# Side-chain changes in a minibinder against an archaeal DUF3795 protein

## Starting design

The starting design was a helical minibinder of 94 residues, modelled against an archaeal DUF3795 domain-containing protein.

Target sequence: MAEAIAYCGLDCSKCDAFIATQTEDLERMEQIAERWTRELGAQFTAQDTVCGGCLSSRISGWCQRICLIRPCAEKRGVETCAHCSDYQCEKLERFLSDEPKAREYLEATKKSLLDTN

Starting binder sequence: SELQKMKDEYRNQRVELRILERRNPEKISFDELQNYEDLKESFKELKEKFLARGDDSREARELIREIEEFIKKVERLLKRIRRVVEEKERRKNQ

Computed backbone of the complex, before any changes:
């Protein structure tokens, strides 16, 4: 599964919901929904776990109801958060505090952009 | 590629249909009927995208027919589910 990197730098190919969708694993989707419902204090169904990736036309209920980054990135029309003039904004930094690989990706992307400019 | 994105979309719609088919009609709320309508419209929109490509290959024609069959399946499912849900709502309002 090539090039499934979210606006925030997360690798969707390692996301449980994305994997379950790609493999059409309905039982895994039910397990994911149960976990989300328990952990997030809101009702999620297996249908909510269908996800084609952050940049796709079909995003999960987590992406729709929980994520603050995707709607901002889409509204601003940036390719990733590293492309945003407000890179390292508070909401992104809060998200990345527990996501070191996503941070690594965005930092590498930012460095690449500065090197070509 | 754009074609691959459309094929990925098709897979996602097929997965969603399989999930909705497993739902117990007696557990479906009135608001959830929209999920079935939305899926039907998504299949229709995807069919139009494939048609707009103008691909006359046998593979493309078979894909269009598959999508048409899925649209019919969603329509039949929605018809059955709507009847059950609306009767349940009628009983609640007595």
């Amino acid at each position: 599964m090539a090039e499934a990197i979210a606006y925030c730098g997360l690798d969707c190919s390692k996301c449980d919901a994305f994997i379950a969708t790609q493999t059409e694993d309905l039982e895994r989707m039910e397990q994911i929904a149960e976990r989300w419902t328990r952990e997030l204090g809101a009702q999620f169904t297996a249908q909510d776990t269908v996800c084609g990736g952050c940049l796709s036309s079909r995003i999960s209920g987590w992406c729709q109801r929980i994520c603050l980054i995707r709607p901002c990135a889409e509204k601003r029309g940036v390719e990733t958060c590293a492309h945003c003039s407000d890179y390292q904004c508070e909401k992104l930094e809060r998200f990345l505090s527990d996501e070191p690989k996503a941070r690594e990706y965005l930092e590498a992307t930012k460095k690449s952009l500065l090197d070509t400019n | 590629s754009e074609l691959q994105k459309m094929k990925d979309e098709y897979r996602n719609q097929r997965v969603e249909l399989r999930i909705l088919e497993r739902r117990n009609p007696e557990k479906i709320s009135f608001d959830e009927l929209q999920n079935y309508e939305d899926l039907k419209e998504s299949f229709k929109e995807l069919k139009e995208k494939f048609l707009a490509r103008g691909d006359d290959s046998r593979e493309a024609r078979e894909l269009i027919r598959e999508i048409e069959e899925f649209i019919k399946k969603v329509e039949r499912l929605l018809k059955r589910i709507r009847r059950v849900v609306e009767e349940k709502e009628r009983r609640k309002n007595q």

The binder sat on the target mainly through its first helix. In the middle, Val15 packed against target Glu24 and Met29, and Ile19 against target Leu26, Met29, Ala46 and Gln47. Around them, binder arginines met an acidic stretch: Arg14 and Arg18 formed salt bridges with target Glu24, and Arg22 with Glu27 and Glu30. Binder Arg11 hydrogen-bonded to target Gln22, while binder Glu16 paired with target Arg58. Both Glu16 and Asn35, on the binder's second helix, hydrogen-bonded to target Gln47.

All structures and effects on binding were computed, and none was measured. Each trial changed the best design so far, called the parent sequence, and was compared with it.

## Trial 1: p.Asn12Asp/p.Ile19Leu/p.Glu69Lys

Binder Asn12 had grazed target Thr21, Val50, Gly52 and Arg58, Ile19 had occupied the patch around target Leu26 and Met29, and Glu69, on the third helix, had no lasting contact. Predicted binding was stronger, and all three changes entered the parent sequence.

Asp12 packed against target Arg58. Leu19 kept the isoleucine's partners and added a backbone hydrogen bond to target Gln47, although binder Asn35 lost its own bond to that residue. Lys69 stayed out of the interface. An acid near the arginine or a better-fitting leucine may have helped, but their contributions could not be separated.

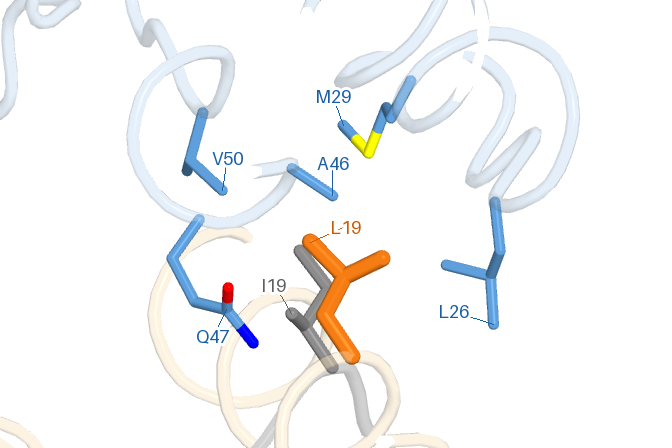
The p.Ile19Leu change beside target Leu26, Met29, Ala46 and Gln47, with the old side chain gray, the new one orange and target residues blue. These views use one predicted model apiece and draw its polar contacts as dashes; the text goes by what most predictions agree on, which may be fewer bonds.

## Trial 2: p.Glu16Lys

This change reversed the charge of binder Glu16, which had formed a salt bridge with target Arg58. Predicted binding weakened, and the glutamate was kept. Lys16 packed against target Val50, while Arg58 paired with binder Asp12 and lay close to Glu9 and the like-charged Arg11. Extra positive charge near the target's arginine probably cost more than the new contacts returned.

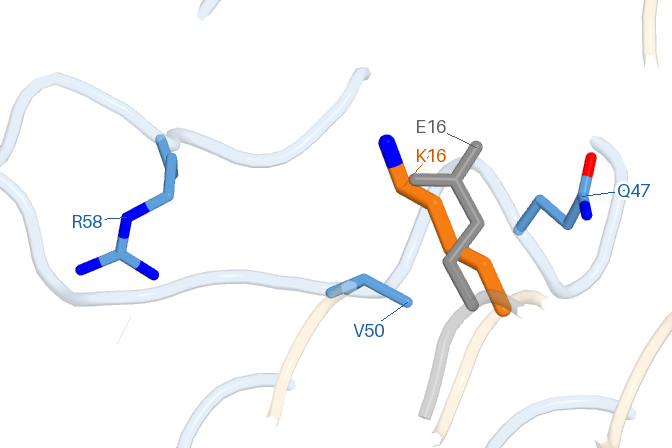
The p.Glu16Lys change with target Gln47, Val50 and Arg58.

## Trial 3: p.Glu16Leu/p.Leu19Phe/p.Ser42Glu

In the parent sequence, Glu16 paired with target Arg58, Leu19 lay against target Leu26, Met29, Ala46 and Gln47, and Ser42, on the second helix, had no steady partner. The variant had much weaker predicted binding and was discarded. It could not be placed reliably on the target. Removing a bridging acid or crowding the central patch could have contributed, but no one change could be blamed.

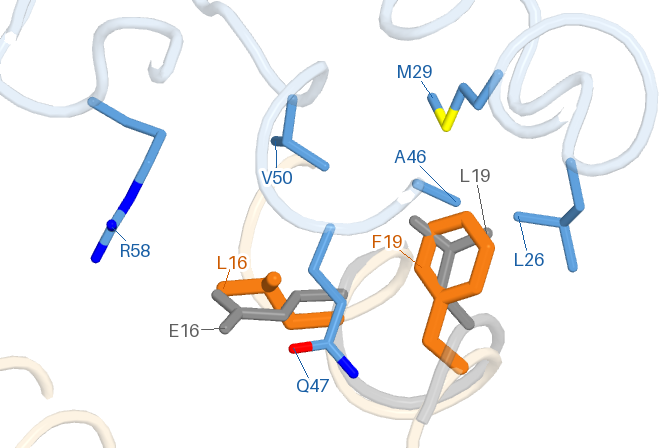
The p.Leu19Phe and p.Glu16Leu changes with target Leu26, Met29, Gln47 and Arg58.

## Trial 4: p.Asp12Ala/p.Leu19Thr/p.Leu20Arg

Binder Asp12 had rested against target Arg58, Leu19 in the central patch, and Leu20 against target Gln47. Predicted binding fell sharply, so the parent sequence stood. The model found no dependable arrangement for the complex. Threonine, smaller and more polar than leucine, may have covered the patch poorly, though the loss of an acid and the added arginine were also possible causes.

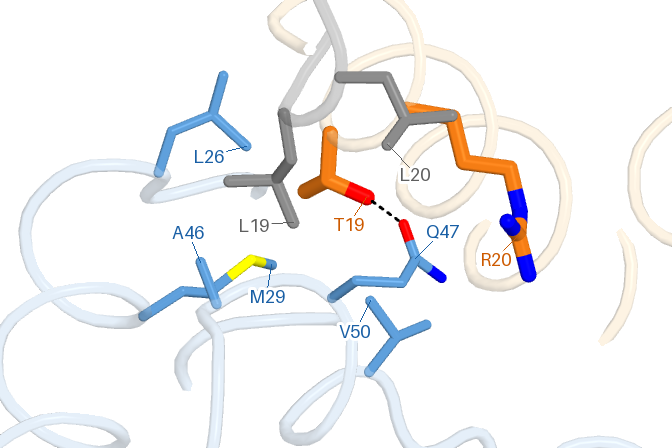
The p.Leu19Thr and p.Leu20Arg changes with target Leu26, Met29, Ala46 and Gln47.

## Trial 5: p.Glu9Phe/p.Arg18Phe/p.Arg22Pro

Binder Glu9 had hydrogen-bonded to target Ser57. Arg18 and Arg22 had both leaned on target Leu26 while pairing with target Glu24 and Glu30, respectively. Together, the changes made predicted binding far weaker, and none was retained. The binding position became uncertain. None of the new side chains could replace those polar interactions, and proline may also have distorted the end of the helix.

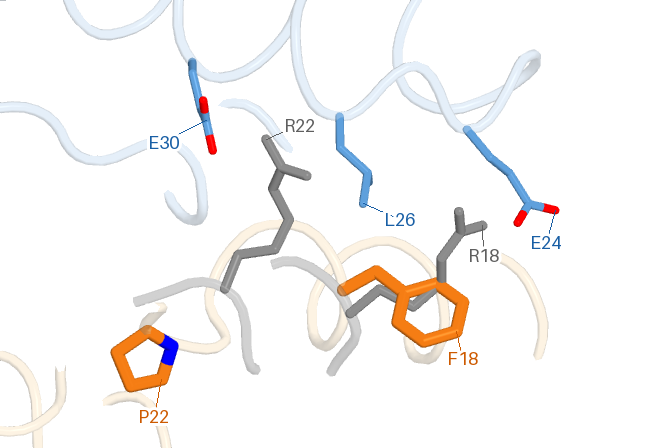
The p.Arg18Phe and p.Arg22Pro changes, overlaid on the parent's pose, with target Glu24, Leu26 and Glu30.

## Trial 6: p.Ser42Asp

Binder Ser42, which made no persistent contact from the second helix, was replaced by aspartate. This strengthened predicted binding, and the variant became the parent sequence. Asp42 formed a salt bridge with target Arg58. The likely benefit was that an idle position now offered the arginine a complementary charge, with no existing contact sacrificed.

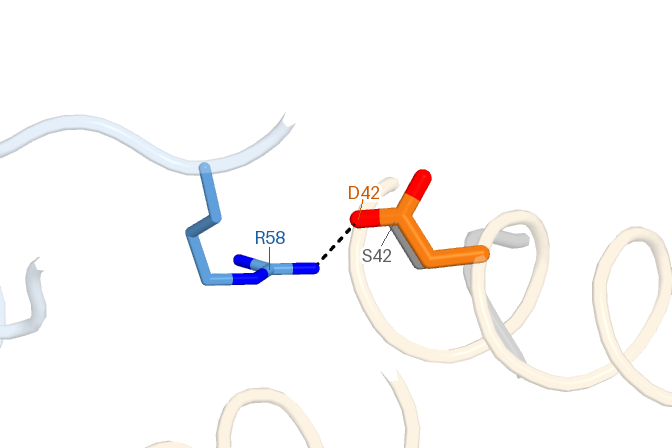
The p.Ser42Asp change with target Arg58.

## Trial 7: p.Glu16Tyr/p.Arg23Gln/p.Asn35Tyr

Binder Glu16 had packed against target Gln47 and paired with Arg58. Arg23, in the loop after the first helix, had brushed target Thr45, and Asn35 no longer had a regular partner. Predicted binding was much weaker, and the combination was dropped.

Tyr16 lay against target Gln47, Val50 and Arg58 without the salt bridge, while Gln23 and Tyr35 only skimmed target Gln47 and Asp48, respectively. These contacts did not reveal which change was responsible.

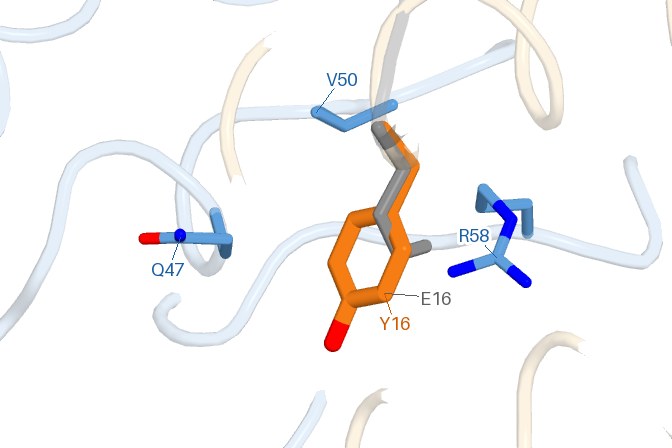
The p.Glu16Tyr change with target Gln47, Val50 and Arg58.

## Trial 8: p.Val15Ile

This change added a single carbon to binder Val15, which packed against target Glu24 and Met29. A large drop in predicted binding followed, and valine stayed. No trustworthy model of the complex emerged. The valine probably occupied a tight space, where even a chemically similar but longer side chain could keep the helix from seating.

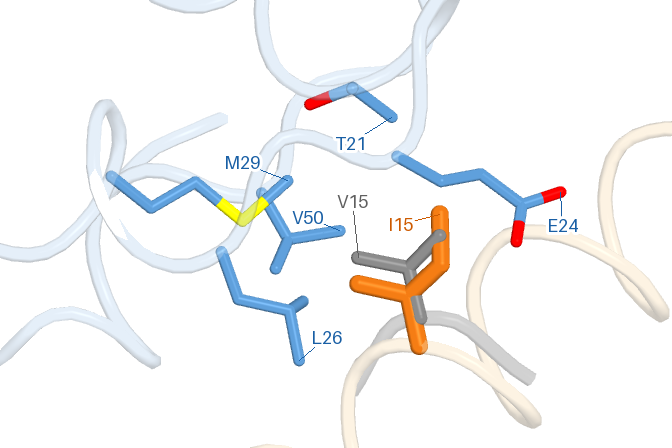
The p.Val15Ile change with target Thr21, Glu24, Leu26, Met29 and Val50.

## Trial 9: p.Arg23Gln

Binder Arg23, in glancing contact with target Thr45, was now changed alone. The variant was set aside because its predicted binding was weaker. Gln23 just reached target Gln47, and binder Arg11 no longer packed against target Glu24. The arginine's length or charge may have helped position the binder, but its faint contact explained little.

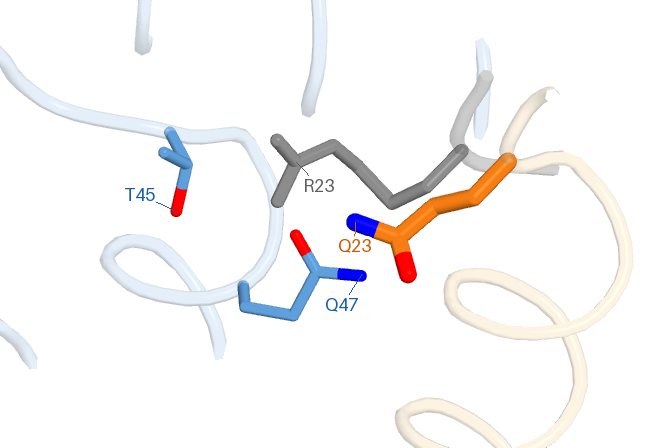
The p.Arg23Gln change with target Thr45 and Gln47.

## Trial 10: p.Glu16Tyr

Tyrosine alone replaced binder Glu16, the neighbor of target Gln47 and salt-bridge partner of Arg58. Predicted binding came out stronger, and Tyr16 joined the parent sequence.

The tyrosine packed against target Gln47, Val50 and Arg58, and binder Asp12 regained its packing against Arg58. The broad ring probably covered this surface better than glutamate, while binder Asp42 still supplied an opposing charge for the arginine. The loss in trial 7 therefore seemed to stem from the accompanying changes or their combination with the tyrosine.

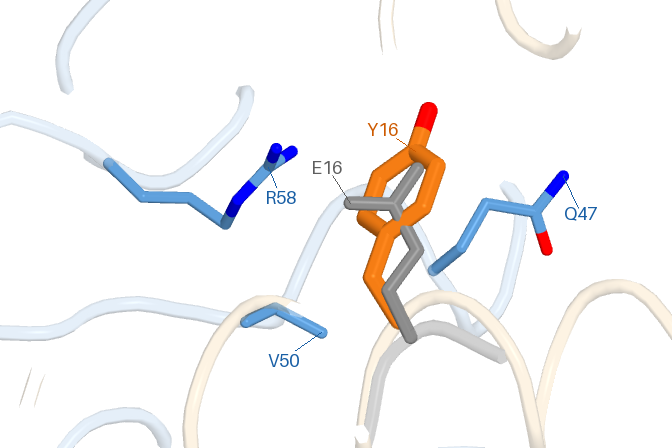
The p.Glu16Tyr change with target Gln47, Val50 and Arg58.

## Trial 11: p.Leu19Tyr

Binder Leu19, nestled among target Leu26, Met29, Ala46 and Gln47, was exchanged for tyrosine. Predicted binding became far weaker, and leucine was retained. The model could not settle on a bound position. A rigid ring with a polar hydroxyl was probably too large for this mostly nonpolar patch.

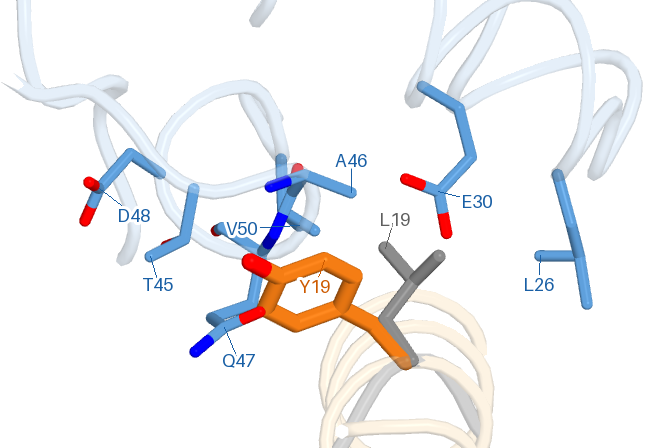
The p.Leu19Tyr change, overlaid on the parent's pose, with target Leu26, Glu30, Ala46 and Gln47.

## Trial 12: p.Leu19Phe

Phenylalanine, which lacks that hydroxyl, next replaced binder Leu19 in the same patch. Its predicted binding was much weaker than that of the parent sequence, which remained in place. Phe19 touched all the leucine's partners plus target Val50, but binder Glu9 lost its hydrogen bond to target Ser57, and Arg22 came off target Leu26. The ring may have shifted the helix, suggesting that size and shape mattered more here than extra contact.

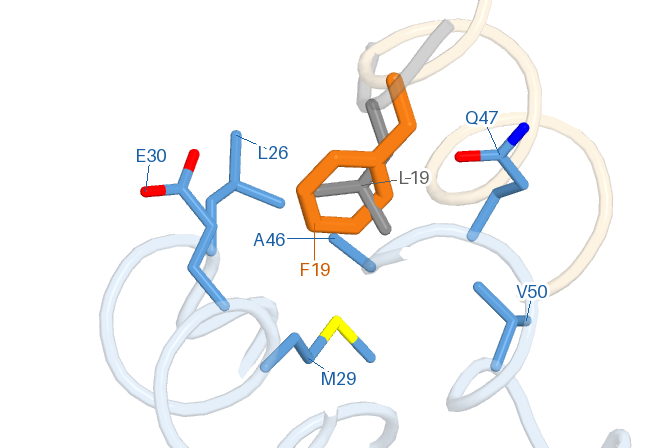
The p.Leu19Phe change with target Leu26, Met29, Ala46, Gln47 and Val50.

## Trial 13: p.Tyr16Leu

Binder Tyr16 had spanned target Gln47, Val50 and Arg58. Replacing it with leucine weakened predicted binding, so tyrosine was kept. Leu16 reached Gln47 and Val50 but not Arg58. Binder Asp12 also lost its packing on Arg58, and binder Arg22 its salt bridge to target Glu30. Position 16 apparently needed to engage the arginine, as tyrosine and glutamate had and leucine and lysine had not.

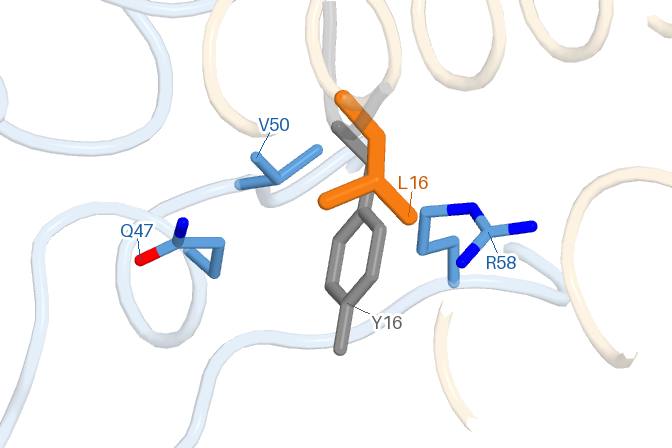
The p.Tyr16Leu change with target Gln47, Val50 and Arg58.

## Trial 14: p.Asp12Trp

Binder Asp12, which rested against target Arg58, was changed to tryptophan. Binding was predicted to be weaker, and the change was not adopted. Trp12 spread over target Gly52, Ser56 and Arg58. The wider contact seemingly did not make up for losing a small acid beside the positively charged arginine.

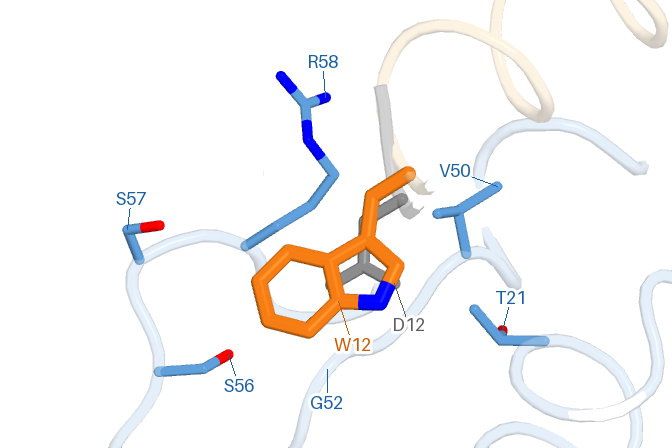
The p.Asp12Trp change with target Gly52, Ser56 and Arg58.

## Trial 15: p.Arg23Met

In the parent sequence of this trial, Arg23 packed against target Gln47. With methionine in its place, predicted binding was far weaker, and the arginine stayed. Met23 made only marginal contact with Gln47. Both replacements at this position were shorter and uncharged, so reach or charge may have mattered, although the contacts did not account for so large a loss.

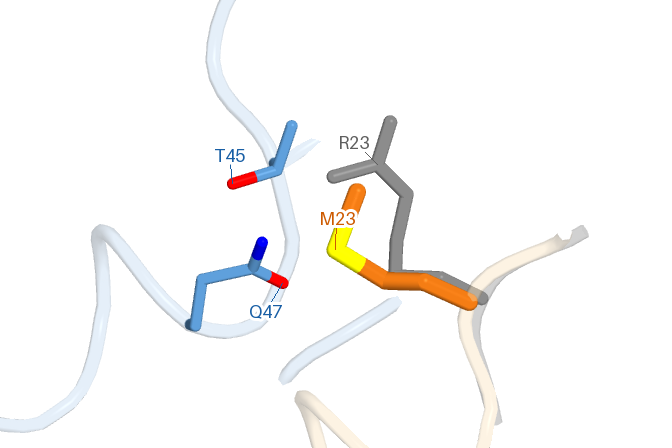
The p.Arg23Met change with target Thr45 and Gln47.

## Trial 16: p.Asp12Phe

Phenylalanine was substituted for binder Asp12, next to target Arg58. The result was a steep fall in predicted binding, and aspartate was retained.

Phe12 packed against target Thr21, Val50, Gly52 and Arg58. Binder Glu9 exchanged its hydrogen bond to target Ser57 for a salt bridge with Arg58, and binder Arg11 lost both its hydrogen bond and its packing with target Gln22. Besides removing the acid, the ring probably displaced this end of the helix.

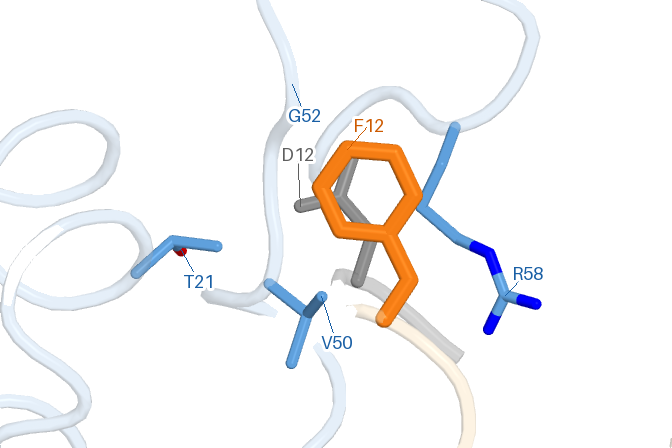
The p.Asp12Phe change with target Thr21, Val50, Gly52 and Arg58.

## Trial 17: p.Arg18Met

Methionine replaced binder Arg18, which had paired with target Glu24 and packed against Leu26. Predicted binding was essentially unchanged, and the parent sequence was kept. Met18 preserved the packing without the salt bridge. The nonpolar length of the side chain may have been what counted, especially as binder Arg14 also paired with Glu24.

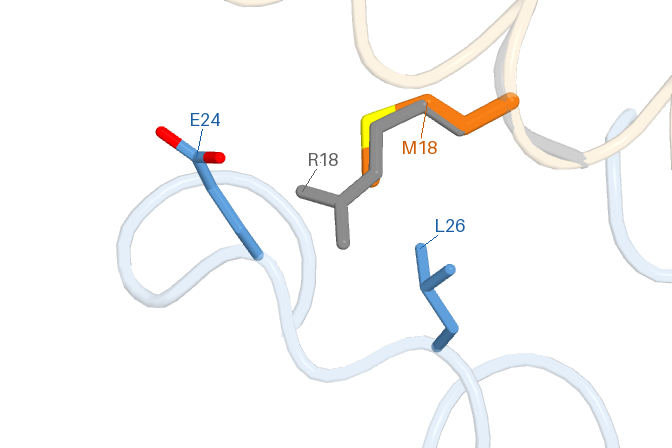
The p.Arg18Met change with target Glu24 and Leu26.

## Trial 18: p.Leu39Trp

Binder Leu39, on the second helix, had only brushed target Arg58. Tryptophan there gave much weaker predicted binding and was rejected.

Trp39 came no further into contact with the arginine. Binder Glu9 gained packing and a hydrogen bond to the backbone of target Ser57, and the backbone of Tyr16 bonded to target Gln47. However, binder Arg11 and Arg14 lost their interactions with target Glu24, and Leu20 left Gln47. The bulky ring may have shifted the first helix indirectly.

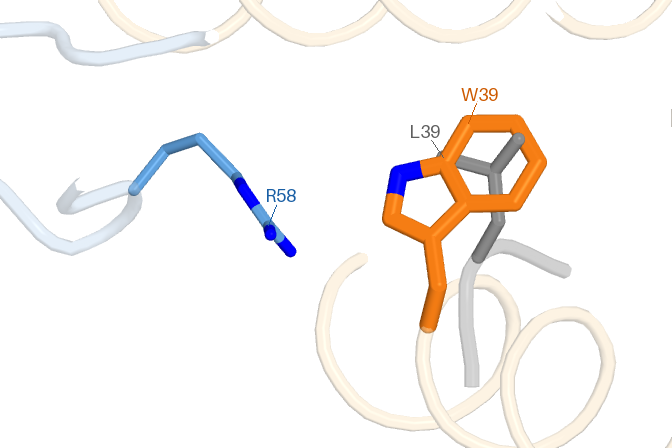
The p.Leu39Trp change with target Arg58.

## Final design

The best design overall came from trial 10 and carried p.Asn12Asp/p.Glu16Tyr/p.Ile19Leu/p.Ser42Asp/p.Glu69Lys. Its predicted binding was far stronger than that of the starting design, and its interface was modelled with confidence.

Final binder sequence: SELQKMKDEYRDQRVYLRLLERRNPEKISFDELQNYEDLKEDFKELKEKFLARGDDSREARELIREIEKFIKKVERLLKRIRRVVEEKERRKNQ

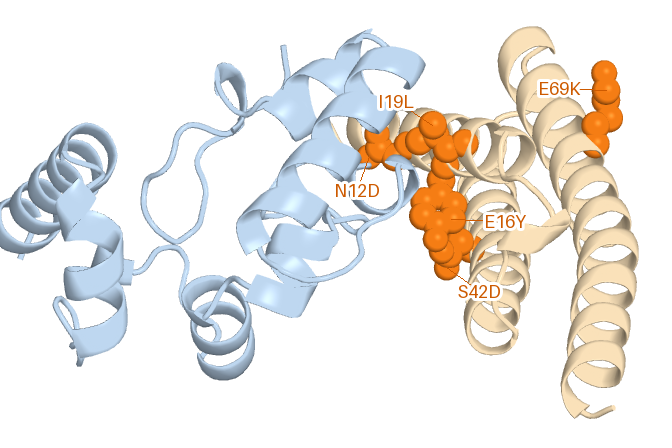
The final complex, with the target pale blue, the binder pale orange and side chains that differ from the start shown as orange spheres.

## What the predictions favored for this target

The predictions favored a helix with a closely fitted aliphatic center: binder Val15 against target Glu24 and Met29, and Leu19 among target Leu26, Met29, Ala46 and Gln47. Around target Arg58, they favored small acids at binder positions 12 and 42, together with a tyrosine at 16 that also covered target Gln47 and Val50.

Polar contacts framed this center. Binder Glu9 met target Ser57, Arg11 met Gln22, Arg14 met Glu24 and Arg22 met Glu30, though none of these binder residues was changed alone. Position 18 accepted either arginine or methionine against target Leu26. Binder Leu20 and Arg23 lay against target Gln47, and arginine was preferred at 23 over both neutral replacements.

The predictions disfavored lysine or leucine at binder position 16 and, most consistently, added bulk where space appeared limited: isoleucine at 15, aromatic rings at 12 or 19, and tryptophan at 39.